# Nanobody replacements against a DUF1905 domain-containing protein

The target is a DUF1905 domain-containing protein: MENKEAEIKRNVFEFQAVIEAVPDKGGAYVRYPGDIRKELGKGRVKVEVTFDGEPYLGSIVNMGVKNEDGSVCYIIGIRKDIRSKIGKQPGDMVFVKVKEFIK

The starting nanobody, numbered sequentially like the target: QVQLQESGGGLVQAGGSLRLSCAASGSFFEIIETGWYRQAPGKQRELLASIYPGDFTLYADSVKDRFTISRDNAKNTVYLQINSLKPEDTAVYYCNSWIRLRSGRYEDYWGQGTQVTVSS

Structure prediction before any mutation:
Amino acid sequence: MENKEAEIKRNVFEFQAVIEAVPDKGGAYVRYPGDIRKELGKGRVKVEVTFDGEPYLGSIVNMGVKNEDGSVCYIIGIRKDIRSKIGKQPGDMVFVKVKEFIK
Amino acid sequence: QVQLQESGGGLVQAGGSLRLSCAASGSFFEIIETGWYRQAPGKQRELLASIYPGDFTLYADSVKDRFTISRDNAKNTVYLQINSLKPEDTAVYYCNSWIRLRSGRYEDYWGQGTQVTVSS
């Protein structure tokens, strides 16, 4: 009989977002629609994310982007090599799946 | 096993510049991301800039016009160029790297910090 381990089923959050450019710096990101401070008590969360099914390790972070109401809008950076693989650029819509990375 | 060492801080007059360095040493498989943070007395540590493989970068809005993060792959060193410094930039600056170890584990490493003091 195999060792029994507690299986922890983590929620994967799914959403669509527009890829946004970082002006004059060449970077890009998507807005995260949740609030990681309320969800997890953290100001930065390490994540496993997919962009149109392409996997990526990154972070949900506060970089000063604001929602319309002035609250913190957390973001996820999307690397240029990932954008190239999925054939997308700033202004395009991408399907995002994200869950917290657990050690 | 892995260590991060910051350097390049110091006392500087308002309007001045510094280049901070974060050198990674030890045995590891790869660096997933490196971030520069700062913490002023009585304040929470705040993320200023991040760099990823392929030199992808992100910046906090508060510093994007004055700070530049970069990397020298041959030296395993990440830099933060901090220009047009203001007294409000006075803080201890830390680097953090999220690293995949050869064991397959992922760990965060923090440097000890380097003090930046900006006089008016």
């Amino acid at each position: 009989m195999e060792n029994k381990e507690a299986e922890i089923k983590r929620n994967v959050f799914e959403f669509q977002a527009v890829i946004e450019a970082v002006p004059d710096k060449g970077g890009a990101y998507v807005r995260y629609p949740g609030d990681i401070r309320k969800e997890l008590g953290k100001g930065r969360v390490k994540v496993e994310v997919t962009f149109d099914g392409e996997p990526y390790l990154g972070s949900i972070v506060n970089m000063g982007v604001k929602n319309e109401d002035g609250s913190v809008c957390y973001i996820i950076g999307i690397r240029k090599d990932i954008r190239s693989k999925i054939g997308k650029q700033p202004g395009d819509m991408v399907f995002v799946k994200v869950k917290e990375f657990i050690k | 096993q892995v260590q991060l060492q910051e350097s390049g801080g110091g006392l500087v007059q308002a309007g001045g510049s510094l280049r901070l360095s974060c050198a990674a040493s030890g045995s590891f498989f790869e660096i997933i991301e490196t971030g520069w943070y700062r913490q002023a007395p009585g304040k929470q540590r705040e993320l200023l800039a991040s760099i990823y493989p392929g030199d992808f970068t992100l910046y906090a809005d508060s510093v994007k016009d004055r700070f530049t993060i970069s990397r020298d792959n041959a030296k395993n060193t990440v830099y933060l160029q901090i220009n047009s410094l203001k007294p409000e930039d006075t803080a201890v600056y830390y680097c953090n790297s999220w690293i995949r170890l050869r064991s397959g584990r992922y760990e965060d490493y923090w440097g000890q910090g380097t003090q930046v003091t900006v006089s008016s």

All structures and binding outcomes here are computed predictions, not measurements.

## 1. W98Y

Is W98Y worth keeping for binding?

Result: No, predicted binding declines sharply. In the starting template, CDR3 Trp98 lies against target Lys46, Leu57, Gly58 and Phe101. With tyrosine, no reliable bound arrangement emerges, suggesting that this patch needs tryptophan's broader ring.

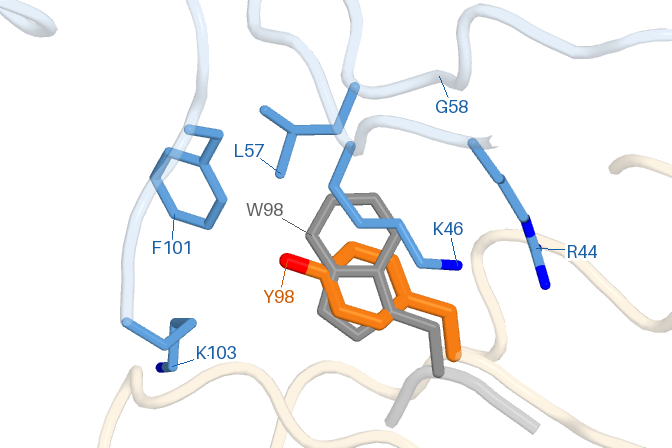
W98Y near target Lys46, Leu57, Gly58 and Phe101, with the old side chain gray, the new orange and target residues blue. Only one of the repeated predictions is pictured each time, with dashes for its possible hydrogen bonds; some don't hold up in repeat predictions, and the text doesn't count them.

## 2. Y106D

Is Y106D bad news for binding?

Result: Yes, it is predicted to be very bad news. CDR3 Tyr106 covers target Leu57 and Phe101, and the mutant cannot be placed with confidence. A short, charged aspartate probably suits these hydrophobic neighbors poorly.

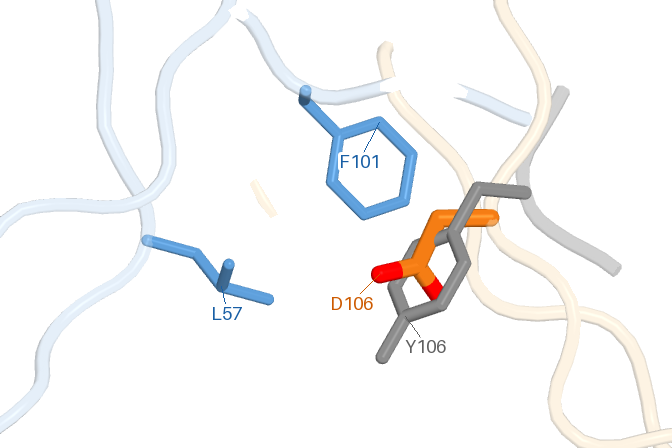
Y106D beside target Leu57 and Phe101.

## 3. S50M

Would ordering S50M give a better binder?

Result: Yes, a better one is predicted. CDR2 Ser50 only grazes target Met63, whereas the longer, nonpolar methionine rests against it, plausibly filling a gap. Binder Asp108 also gains a salt bridge with target Arg44. This mutant becomes the template.

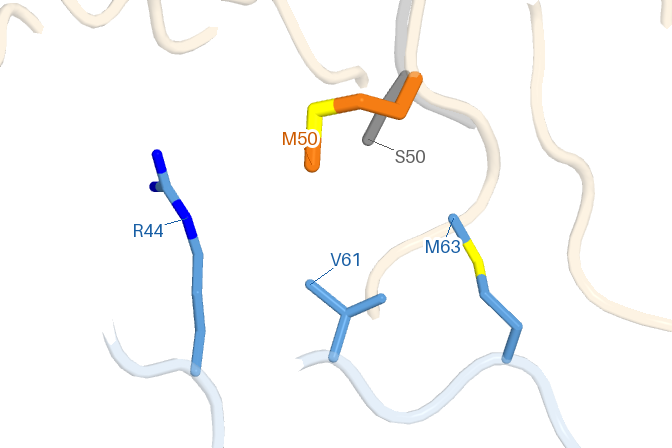
S50M near target Arg44, Val61 and Met63.

## 4. F56L

If F56L were adopted, would it be worth keeping?

Result: Yes, modelled binding improves. In CDR2, leucine keeps phenylalanine's contacts with target Gly27, Gly77, Ile78 and Arg79 but gives up Ala28. The contacts alone do not explain the gain; a smaller, flexible side chain may fit more comfortably. F56L joins S50M in the template.

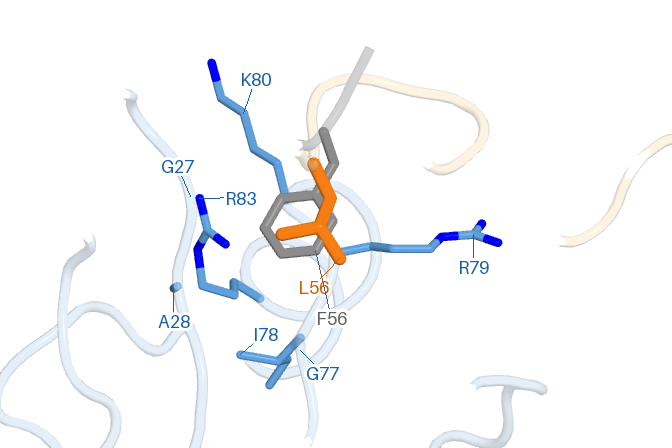
F56L among target Gly27, Ala28, Gly77, Ile78 and Arg79.

## 5. Y52F+L58Y

Does Y52F+L58Y spell trouble for binding?

Result: Yes, serious trouble is predicted. The binder shifts, moving CDR2 position 52 from target Arg79 to Arg44, Ser59 and Val61. Where binder Leu58 meets target Met63 and Gly77, tyrosine only brushes Met63.

Binder Glu30 gains a salt bridge with target Arg79, but framework Tyr37 loses its hydrogen bond to target Arg44, and framework Leu47 leaves target Val61 and Met63. Either replacement could be responsible, and neither is kept.

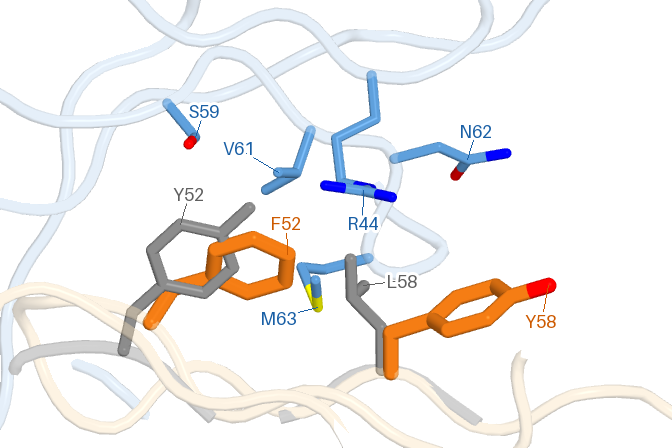
Y52F+L58Y near target Arg44, Ser59, Val61 and Met63, with the old binder laid onto the new pose.

## 6. L56W

Would L56W make a better binder than the template?

Result: No, a worse one is expected. Tryptophan retains target Gly27 and Arg79 and reaches Lys80, but loses leucine's contacts with Gly77 and Ile78. It seems too bulky to settle in the same place.

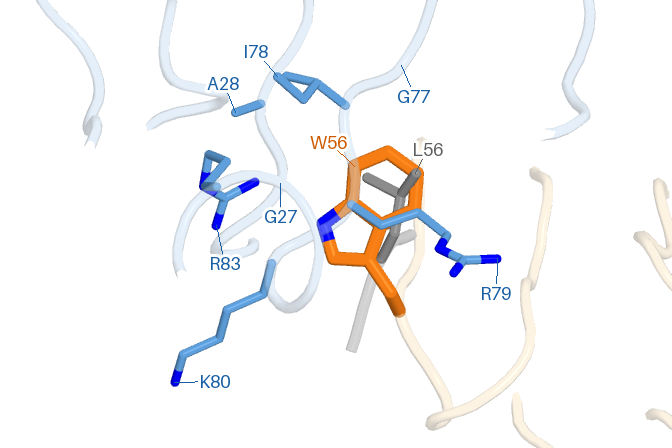
L56W near target Gly27, Gly77, Ile78, Arg79 and Lys80.

## 7. L58P

Is L58P worth adopting?

Result: No, computed binding falls steeply. Proline keeps target Met63 but loses Gly77. Binder Leu56 also leaves target Arg79, and framework Asp61 loses its backbone hydrogen bond with target Met63. Proline's constrained backbone may distort this stretch of CDR2.

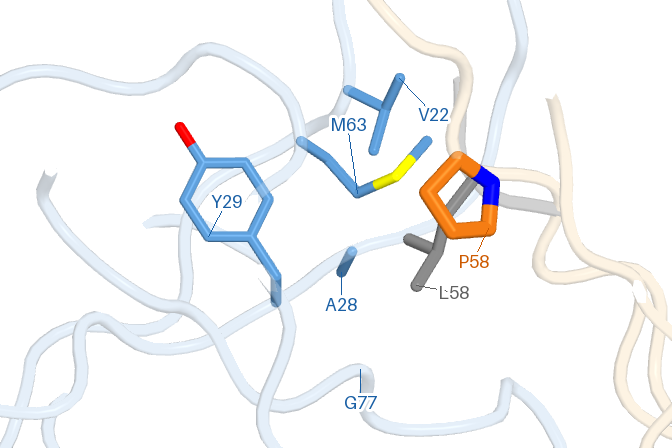
L58P near target Met63 and Gly77.

## 8. I32V+W98E

Is I32V+W98E bad news for the binder?

Result: Yes, predicted binding is far weaker, with no dependable pose. Valine shortens CDR1 Ile32, which touches target Leu57, while glutamate puts a charge on the largely nonpolar patch under binder Trp98. Mutant 1 makes the lost tryptophan a likely cause, but the effects are not separated.

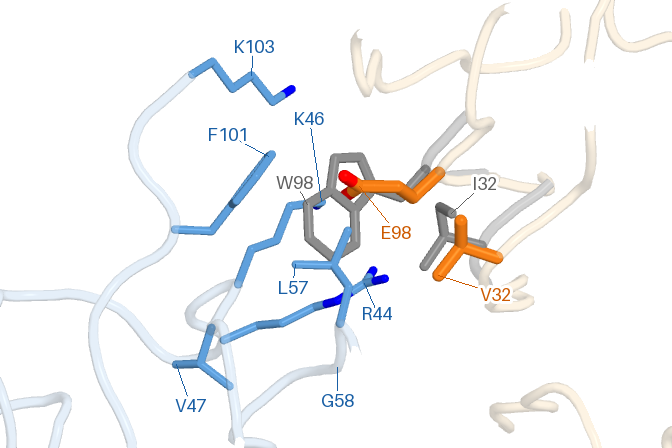
I32V+W98E near target Lys46, Leu57, Gly58 and Phe101.

## 9. L56V

Would ordering L56V improve on the template?

Result: No, a much worse binder is predicted. Valine holds only target Arg79, losing Gly27, Gly77 and Ile78. Although hydrophobic like leucine, it branches next to the backbone and probably lacks the reach.

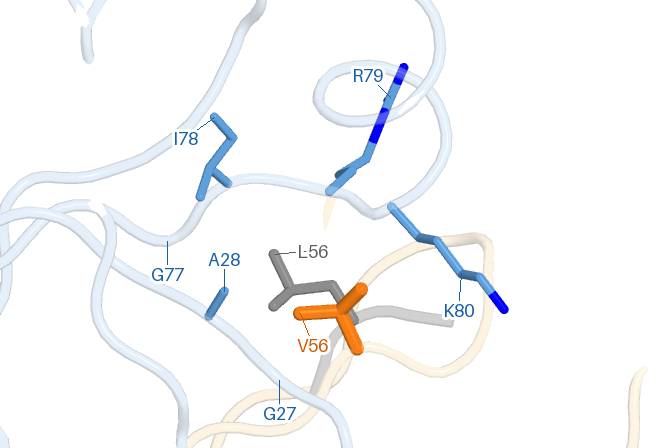
L56V near target Gly27, Gly77, Ile78 and Arg79.

## 10. L56N

Would L56N be worth keeping for binding?

Result: Not especially; modelled binding barely changes. Asparagine keeps target Gly27 and Arg79 and trades packing against Gly77 and Ile78 for hydrogen bonds to Arg83 and the Ala28 backbone. These appear to compensate, suggesting that leucine-like reach matters more than being nonpolar. The template retains Leu56.

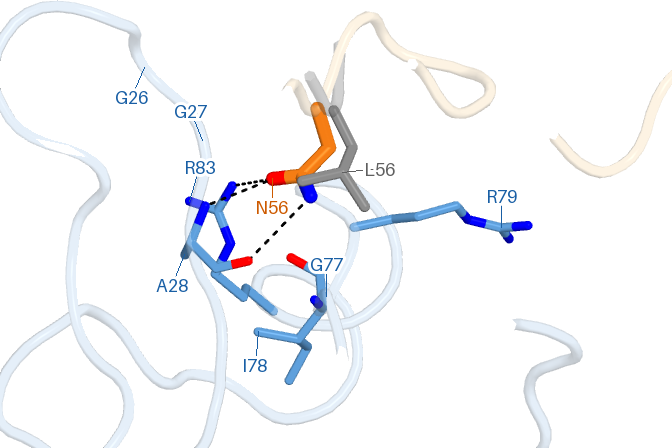
L56N near target Gly27, Ala28, Arg79 and Arg83.

## 11. Y59E+W98Q

Does Y59E+W98Q harm binding?

Result: Yes, badly, according to the prediction. CDR2 Tyr59 leans on target Lys25, while glutamate only skims Lys25 and Met63. Binder Gln98 keeps target Lys46 but loses Leu57, Gly58 and Phe101. Both replacements remove aromatic packing, and either could contribute.

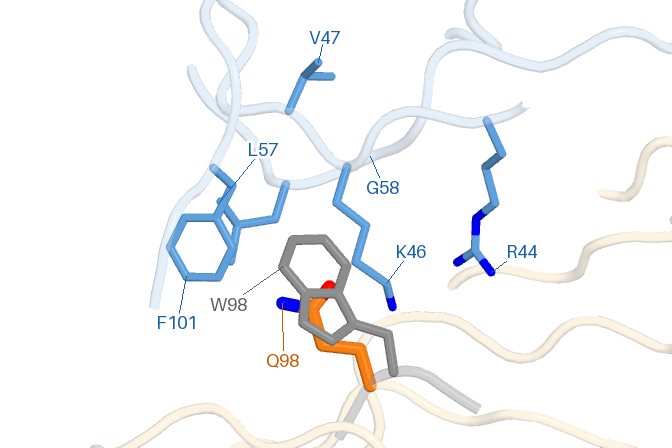
W98Q near target Lys46, Leu57, Gly58 and Phe101.

## 12. E33Q

Would E33Q give a better binder?

Result: No, a far worse one is expected, and its placement is uncertain. CDR1 Glu33 forms a salt bridge with target Arg44 and a hydrogen bond to Ser59. Glutamine has nearly the same shape but is neutral, so the charge appears crucial.

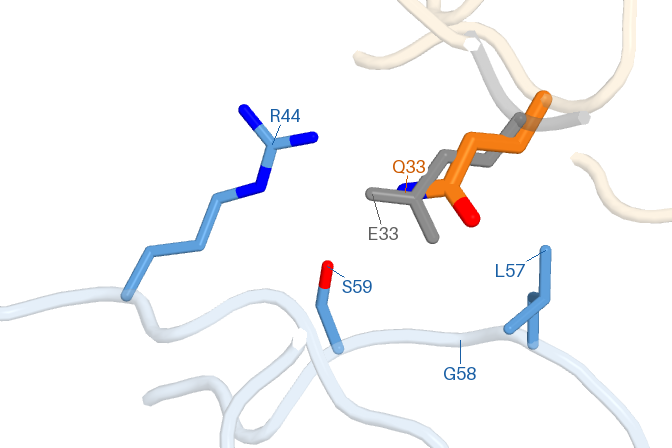
E33Q near target Arg44 and Ser59, with the mutant laid onto the template's pose.

## 13. Y106R+D108S

If Y106R+D108S were adopted, would binding benefit?

Result: No, predicted binding drops heavily, and no trustworthy complex forms. Arginine replaces the ring covering target Leu57 and Phe101, and serine removes the CDR3 charge that pairs with target Arg44 and Lys46. Both make the loop more positive, which probably suits this basic surface poorly.

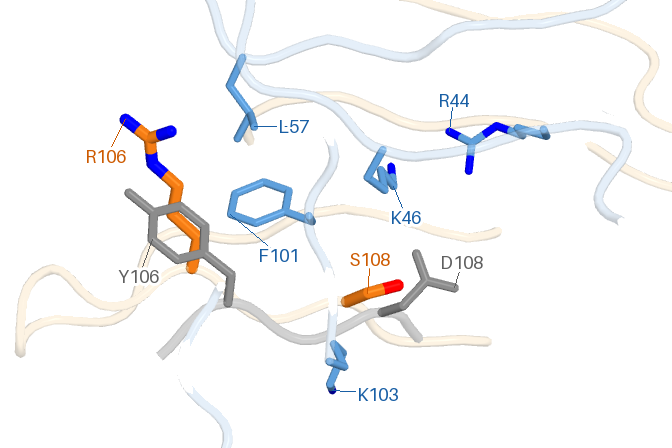
Y106R+D108S near target Arg44, Lys46, Leu57 and Phe101.

## 14. F29I+G54K

Is F29I+G54K bad news for binding?

Result: No, it is predicted to be good news. CDR1 position 29 has no consistent target contact as either residue. CDR2 Gly54 has none either, but lysine reaches target Asp81. Their opposite charges may help, although the modelled contact is packing rather than a salt bridge. Neither replacement can be credited alone, and both enter the template.

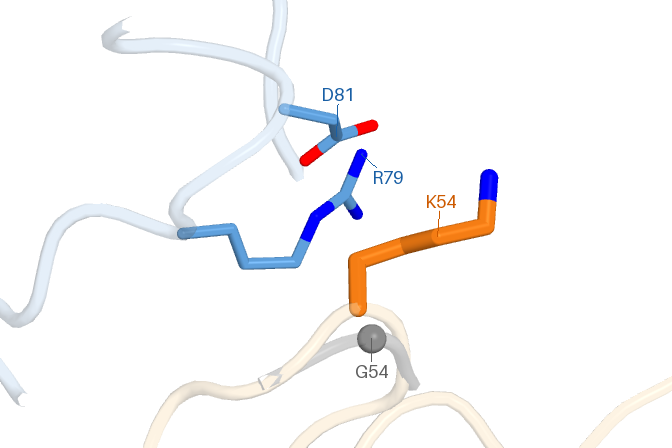
G54K near target Arg79 and Asp81.

## 15. I32T+Y106I

Would ordering I32T+Y106I give a better binder?

Result: No, the computed outcome is much worse. Binder Thr32 loses isoleucine's contact with target Leu57 and merely grazes Lys46, while binder Ile106 still meets target Leu57 and Phe101. Binder Trp98 slips off target Leu57 and Gly58 toward Lys103, and binder Asp108 loses target Arg44.

New salt bridges, from binder Glu33 to target Lys46 and binder Asp108 to target Lys103, do not compensate. The replacements may together loosen the hydrophobic cluster.

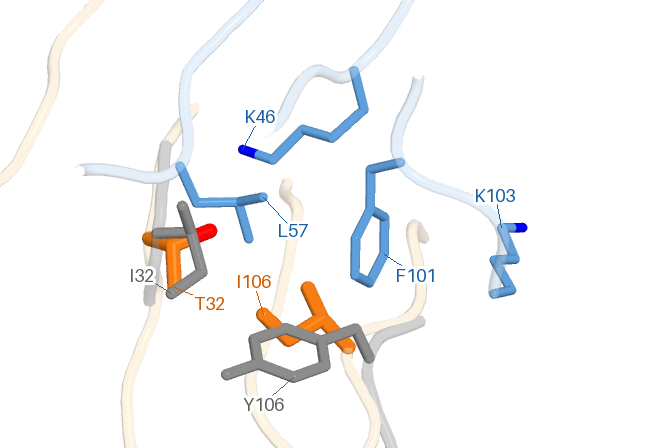
I32T+Y106I near target Lys46, Leu57, Phe101 and Lys103.

## 16. E33Y

Is E33Y worth keeping?

Result: No, modelled binding declines greatly, leaving no convincing pose. Tyrosine can form hydrogen bonds, but cannot reproduce glutamate's salt bridge with target Arg44. As with E33Q, the missing charge is the likely cause.

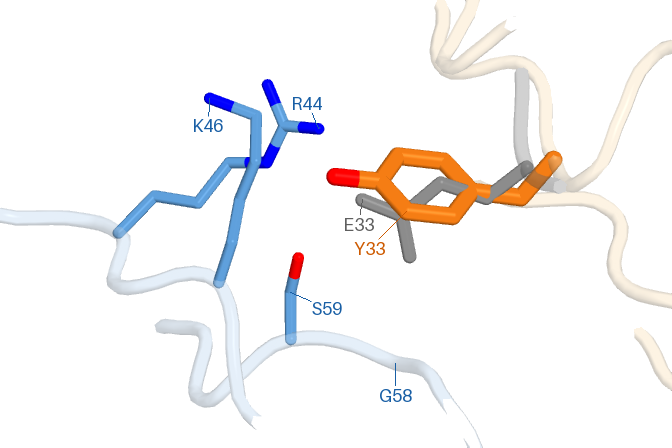
E33Y near target Arg44 and Ser59, with the mutant laid onto the template's pose.

## 17. Y59W

Does Y59W spell trouble for binding?

Result: Yes, predicted binding weakens. Tryptophan touches target Val22 instead of Lys25, and binder Tyr52 loses target Gly58. The larger ring may seat CDR2 less well.

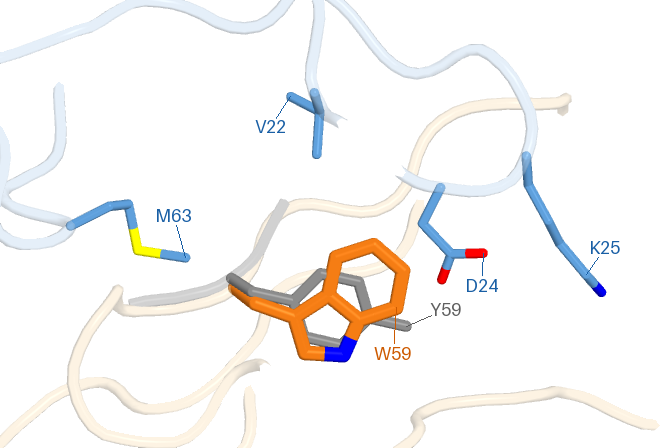
Y59W near target Val22 and Lys25.

## 18. Y52E+L58V

Would Y52E+L58V make a better binder than the template?

Result: No, a far worse one is predicted. Binder Tyr52 lies against target Tyr56, Gly58 and Arg79, which glutamate scarcely reaches despite the arginine's opposite charge. Binder Val58 meets target Met63 instead of Gly77.

Binder Ile32, Trp98 and Asp108 also lose packing against target Leu57, Gly58 and Lys46, respectively. Shrinking these CDR2 side chains seems to unsettle the wider interface, though their separate effects are unknown.

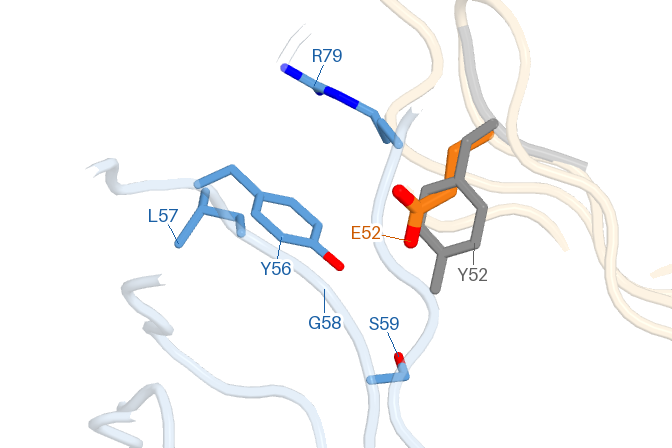
Y52E near target Tyr56, Gly58 and Arg79.

## The resulting design

The best design carries F29I+S50M+G54K+F56L. It has a confidently modelled interface and is predicted to bind far better than the start.

Its sequence: QVQLQESGGGLVQAGGSLRLSCAASGSFIEIIETGWYRQAPGKQRELLAMIYPKDLTLYADSVKDRFTISRDNAKNTVYLQINSLKPEDTAVYYCNSWIRLRSGRYEDYWGQGTQVTVSS

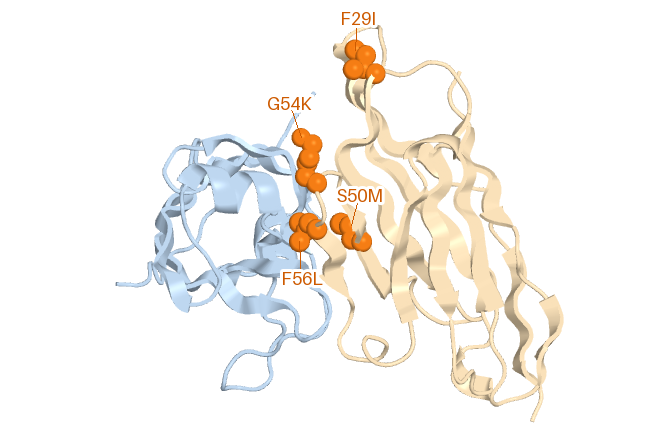
The final complex, with the target pale blue, the binder pale orange and side chains differing from the start as orange spheres.

## What the target wants

The predictions favor acidic side chains facing target Arg44 and Lys46: binder Glu33 and Asp108, supported by hydrogen bonds from Tyr37 and Asn96 to that arginine. Beside them, the patch around target Leu57 and Phe101 suits the hydrophobic binder residues Trp98, Tyr106 and Ile32.

In CDR2, they favor methionine at 50, which ends up against target Val61, and a medium-sized leucine or asparagine at 56. Binder Tyr52, Leu58 and Tyr59 are best retained, while framework Leu47, Ala60 and Asp61 hold target Met63. Binder Lys54 is supported only in combination with Ile29.

The predictions argue against neutralizing binder Glu33, replacing Trp98, charging position 106, putting proline at 58, using valine at 56, or placing tryptophan at 56 or 59.